# Nanobody variants against a helical face of methyltransferase D

The site on ribosomal RNA small subunit methyltransferase D from Saprospirales posed a problem of mixed chemistry. Its helices presented methionine, leucine and aromatic side chains right beside charged and amide groups, so a binder had to cover greasy surface without stranding polar atoms away from water. Every structure here was computed, and every statement about binding was inferred from those models, with nothing measured.

Target sequence: MPHTRPTTDIAKEGLFNILQNRIDFSDIKTLDLFGGTGCISYELASRGAGDLTIVEKDAVMHSFIKKNIDMLGIQNCKVIKMDVFNFLNTCSDSFDFIFAGPPYALGSIDELPKIIVQKKLINPDGYFVLEHTPRNKYESFEGFKFVRNYGTTLFSFFTNE

Starting nanobody (VHH): EVKLVESGGGLVQPGGSLRLSCAASGRGISVEPWGWYRQTPGKQRDLVAGIFPGGFATYGDSVKGRFTISRDNTKNTVYLQMNSLKPEDTAVYYCAAVVFDYNTKKFDDYWGQGTQVTVSS

Residues are numbered sequentially along each chain, without an antibody numbering scheme. Each variant was made from, and compared with, the best design so far, called the reference.

## CDR3 against the target helix

The first variant carried V98I and was predicted to bind worse than the start. In the binder's CDR3 loop, Val98 had rested against target Phe64, Lys67 and Met71, but with isoleucine no reliable complex emerged. The extra carbon may have been hard to accommodate in this particular arrangement.

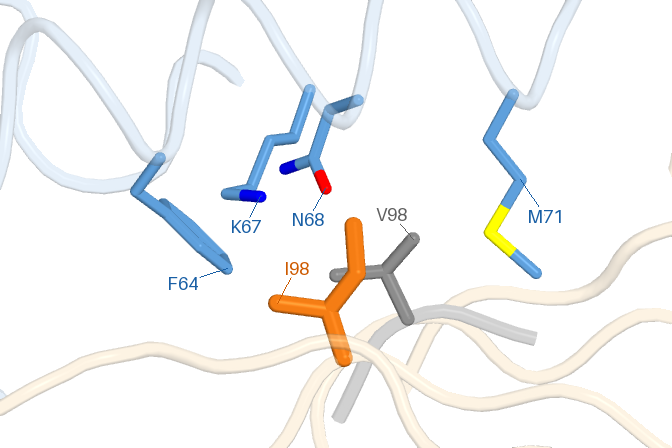
V98I beside target Phe64, Lys67, Asn68 and Met71, with the old side chain gray, the new one orange and target residues blue. Here and below, any dashes link polar atoms that lie close in one sampled model; the text follows the consensus of the predictions, so the two can differ.

Combining V98I with Y102L also gave worse predicted binding. Binder Tyr102 had made no consistent contact with the target, and replacing it did not restore a dependable pose. The start remained the reference.

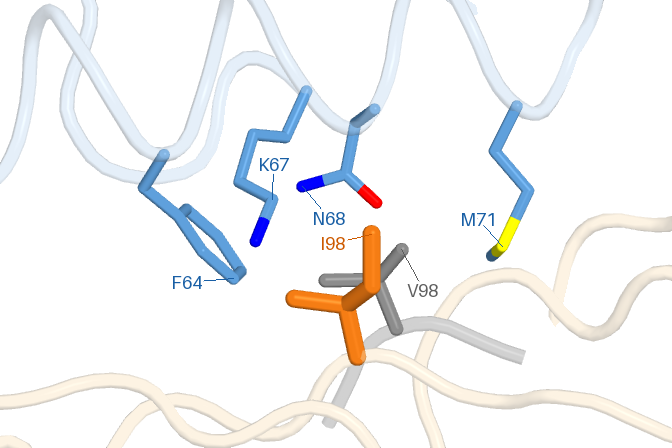
The V98I swap near target Phe64, Lys67, Asn68 and Met71.

## CDR2 and the CDR3 contacts

With F56L, the nanobody was predicted to bind about as well as before. Phe56 in CDR2 had only grazed target Ser46, and leucine sat more closely against it. The ring apparently contributed little in this pose, and the swap was not kept.

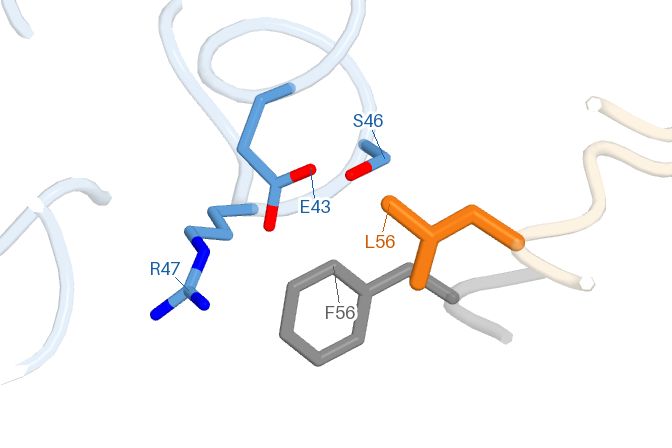
F56L with target Glu43, Ser46 and Arg47.

The F52L variant was predicted to bind better and became the reference. Binder Phe52 had lain against target Tyr42 and Leu72, and the smaller leucine kept both while reaching Asn68. The pose shifted, bringing framework Leu47 onto target Met71. In exchange, binder Pro33 left target Leu72, binder Val98 left Met71, and framework Tyr37 lost its hydrogen bond to the Met71 backbone. The benefit may have come from this reseating as a whole.

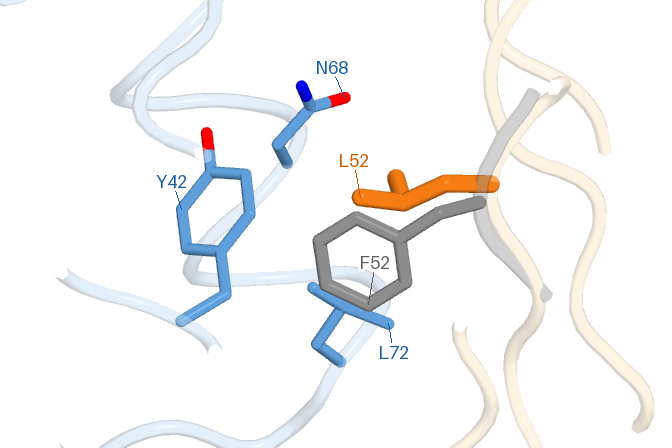
F52L near target Tyr42, Asn68 and Leu72, with the old binder superimposed on the new pose.

Together, F56V and V98I were predicted to make binding worse. In the shifted pose, binder Phe56 had covered target Tyr42, Ser46 and Leu72, whereas valine reached only Ser46. Binder Ile98 added target Phe64, Asn68 and Met71 to the remaining Lys67 contact, although nearby binder Ala96 lost Met71. The losses plausibly outweighed the gains, but the swaps were not separated.

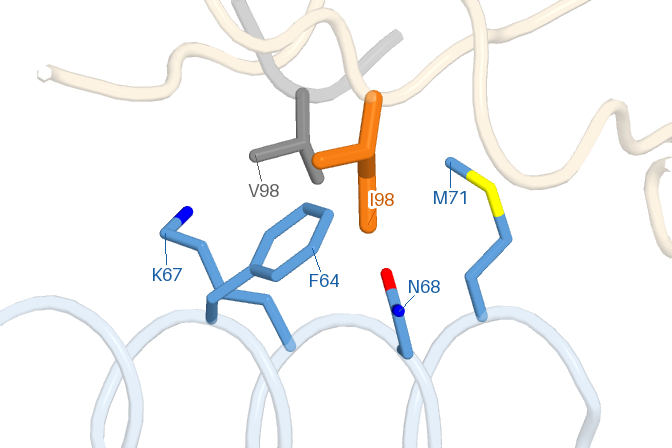
V98I among target Phe64, Lys67, Asn68 and Met71.

A variant pairing G50L with F56N was predicted to bind far worse, and it could not be placed with confidence. Binder Gly50 had sat at the edge of target Met71 and Leu72, where a leucine might not fit. Asparagine also replaced the ring at binder position 56 with a small polar group, so either swap could have been responsible.

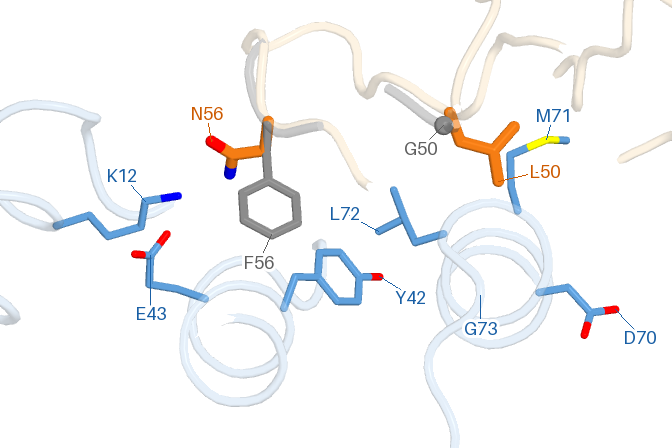
G50L and F56N overlaid on the earlier pose, near target Tyr42, Glu43, Met71 and Leu72.

F56L, now made alongside Leu52, was predicted to bind worse. Binder Leu56 held target Tyr42 but gave up Ser46 and Leu72, while contact with target Met71 passed from binder Ala96 to Val98. The once neutral swap probably cost more because the ring had more to do in this pose.

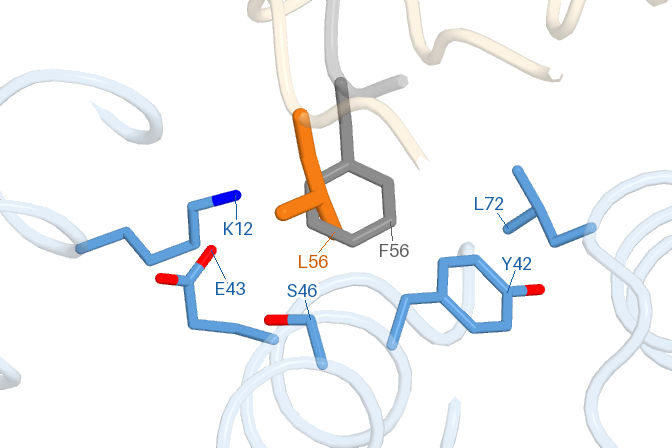
F56L beside target Tyr42, Glu43, Ser46 and Leu72.

Predicted binding was worse for F107M with D109I. In CDR3, Phe107 had leaned on target Val60, Phe64 and Lys67, and binder Asp109 had formed a salt bridge with that lysine. Removing the ring and the charge together left no trustworthy pose and no way to apportion the loss.

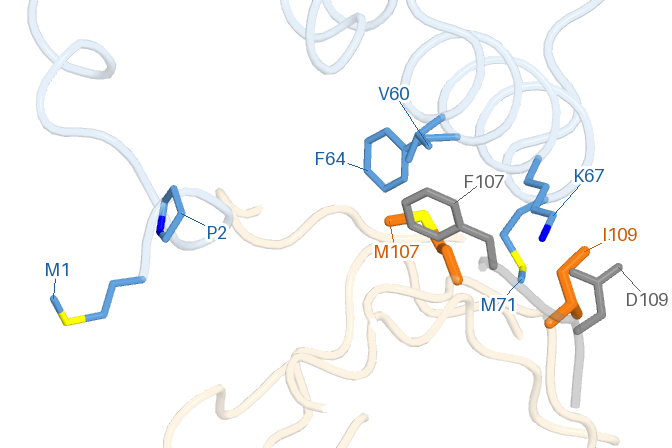
F107M and D109I with target Val60, Phe64, Lys67 and Met71.

## CDR1 and the target's N-terminus

The CDR1 swap W34M was predicted to bind better, and it joined F52L in the reference. Tryptophan and methionine alike only brushed target Met71, so the contacts did not explain the improvement.

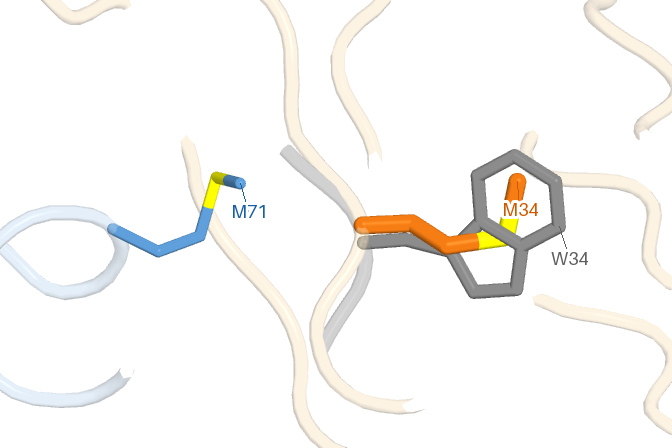
W34M next to target Met71.

For E32F, the prediction was far worse binding. Binder Glu32 had lain against target Met1 and Phe64, neighbours that might seem to invite an aromatic ring, yet no convincing complex formed. The rigid ring may have been too bulky, or the glutamate's polarity may have mattered.

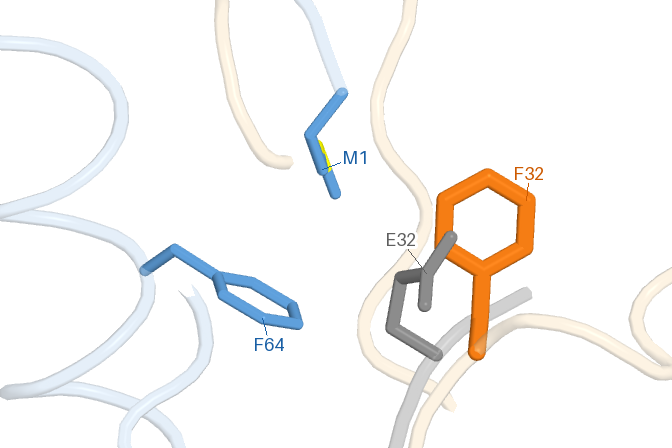
E32F with target Met1 and Phe64.

## CDR3 and the neighbouring loops

The variant with F100M was predicted to bind worse. Binder Phe100 had touched target Pro2, whereas methionine settled on Met61 and Phe64 as the pose shifted. Some starting contacts returned: binder Pro33 with target Leu72, binder Val98 with target Phe64, and the hydrogen bond from framework Tyr37. However, binder Phe56 lost target Tyr42 and Leu72, which may have cost more than was recovered.

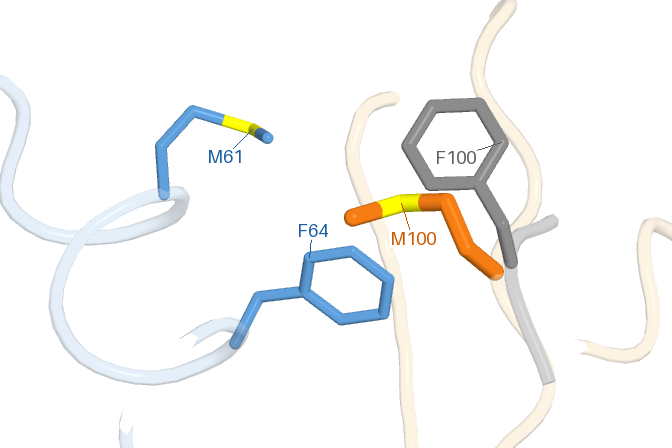
F100M near target Met61 and Phe64, with the old binder superimposed on the new pose.

G35L plus F100T was predicted to bind far worse, with no dependable placement. Binder Gly35 in CDR1 had been just within reach of target Met71, so leucine may have crowded that spot. Threonine meanwhile removed the ring that had met target Pro2. Neither swap was tested alone.

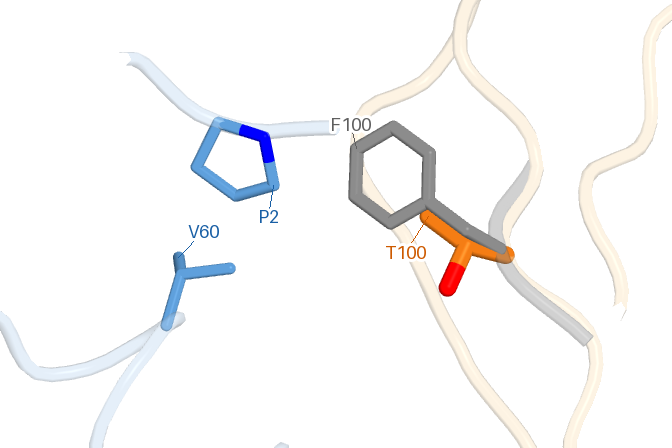
F100T overlaid on the earlier pose, beside target Pro2 and Val60.

Swapping in I51V and V98E likewise gave far worse predicted binding and an uncertain pose. Binder Ile51 had only skimmed target Leu72, while Val98 had rested on target Lys67. Glutamate might have paired with that lysine, but burying a charge near target Phe64 and Met71 was plausibly costly. A contribution from I51V could not be excluded.

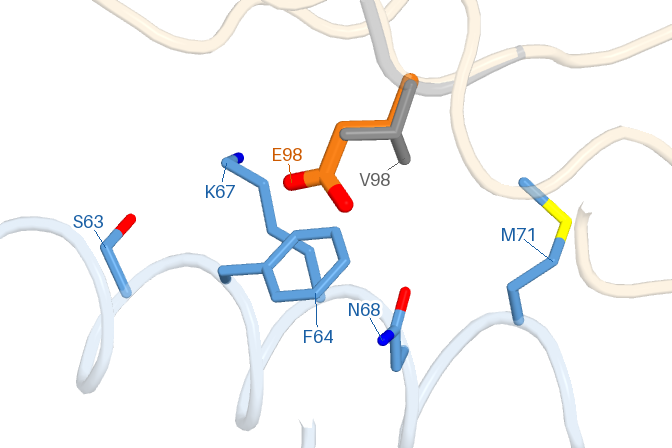
V98E overlaid on the earlier pose, among target Phe64, Lys67, Asn68 and Met71.

When G50L was combined with F107M, the nanobody was predicted to bind far worse. It found no settled pose after bulk was added near target Met71 and Leu72 and the ring spanning target Met1, Val60, Phe64 and Lys67 was removed. Both swaps had appeared in other losing pairs, but never singly.

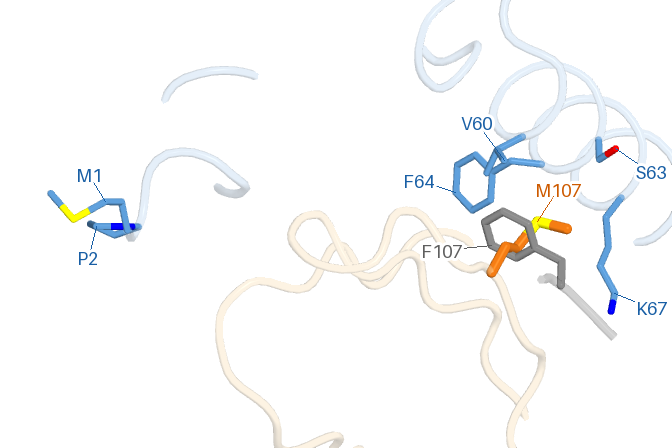
F107M with target Met1, Val60, Phe64 and Lys67.

On its own, F107K was predicted to bind far worse, again without a credible complex. Lysine offered a poor substitute for a flat ring on this largely hydrophobic patch, and its charge may have been repelled by target Lys67.

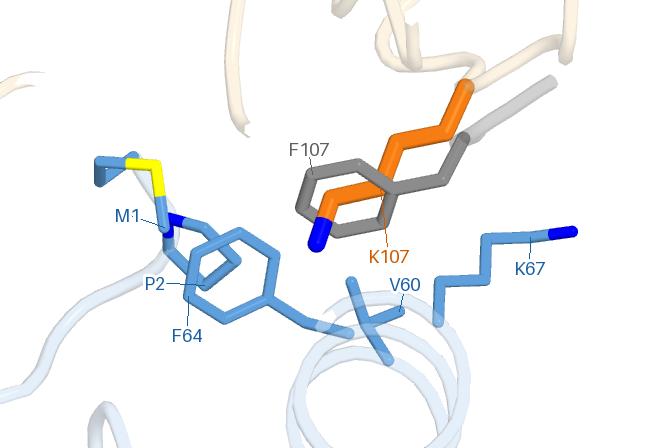
F107K overlaid on the earlier pose, near target Met1, Val60, Phe64 and Lys67.

## Around target Asn68 and Tyr42

A variant carrying P33T and D109T was predicted to bind better, and both swaps entered the reference. Binder Pro33 had rested against target Asn68 and Met71; threonine kept Met71 and formed a hydrogen bond with Asn68. Binder Thr109 gave up the salt bridge and barely reached target Lys67 and Met71, while binder Val98 regained Phe64 and Met71. Satisfying the target's amide was a plausible benefit, although neither swap could be credited separately.

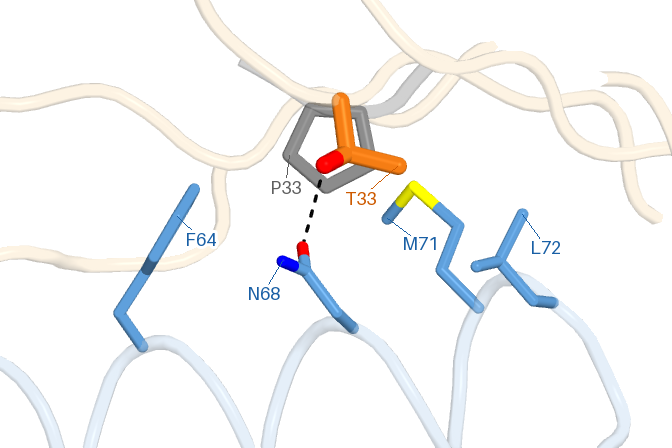
P33T beside target Phe64, Asn68, Met71 and Leu72.

L52V with F100V made predicted binding far worse. The shorter binder Val52 kept target Leu72 but lost Tyr42, and binder position 100 traded a faint contact with target Val60 for one with Phe64. Framework Leu47 came away from target Met71 and Leu72. Binder Thr33 gained target Leu72, binder Phe107 gained Ser63, and the framework Tyr37 hydrogen bond returned, but these apparently could not replace the lost hydrophobic cover.

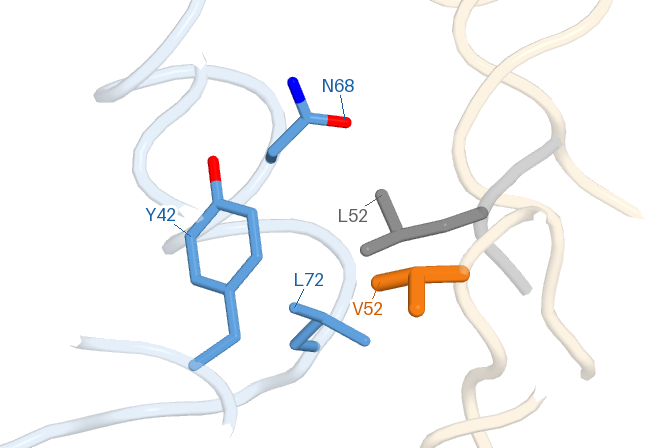
L52V with target Tyr42, Asn68 and Leu72.

Made together, F56L and V98I were predicted to bind better and were kept. Binder Leu56 retained target Glu43 and Ser46 while releasing Tyr42. Binder Ile98 kept target Phe64, Lys67 and Met71 and added Asn68. Elsewhere, binder Thr33 reached target Leu72, and binder Phe107 reached Met61. Each swap had lost on its own in an earlier reference, so their value seemed to depend on each other, on the intervening changes, or on both.

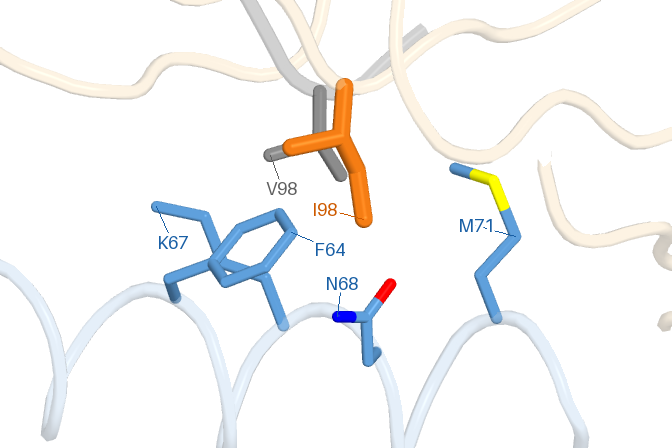
V98I against target Phe64, Lys67, Asn68 and Met71.

## The whole interface

That variant was the best overall, carrying P33T, W34M, F52L, F56L, V98I and D109T. It was predicted to bind far better than the start, with a confidently modelled interface.

Final sequence: EVKLVESGGGLVQPGGSLRLSCAASGRGISVETMGWYRQTPGKQRDLVAGILPGGLATYGDSVKGRFTISRDNTKNTVYLQMNSLKPEDTAVYYCAAIVFDYNTKKFDTYWGQGTQVTVSS

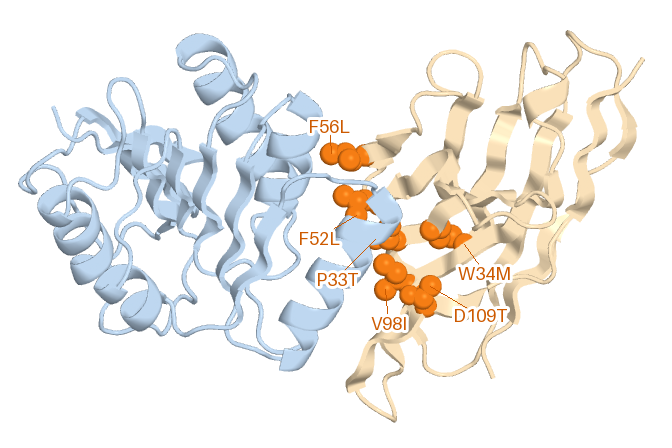
The final complex, with the target pale blue, the binder pale orange and side chains that differ from the start as orange spheres.

The predictions favored hydrophobic cover along the target helix from Val60 to Leu72. On the binder, this meant an aromatic Phe107 over the Phe64 end, a branched aliphatic residue at 98 in the middle, and framework Tyr37 and Leu47 at Met71. Binder Leu52 bridged target Tyr42 and Leu72. Small polar side chains supplied hydrogen bonds, from binder Thr33 to target Asn68 and from binder Thr58 to the Leu72 backbone. The best design did without the salt bridge to target Lys67.

The models also favored Glu32, Met34 and Phe100 in the binder. They argued against phenylalanine at 32 and lysine at 107 and, from paired swaps only, against glutamate at 98, valine at 52 and leucine in place of Gly35 or Gly50. Leucine at 56 and isoleucine at 98 were favored only together and in the final background, so both choices would need rechecking whenever their neighbours change.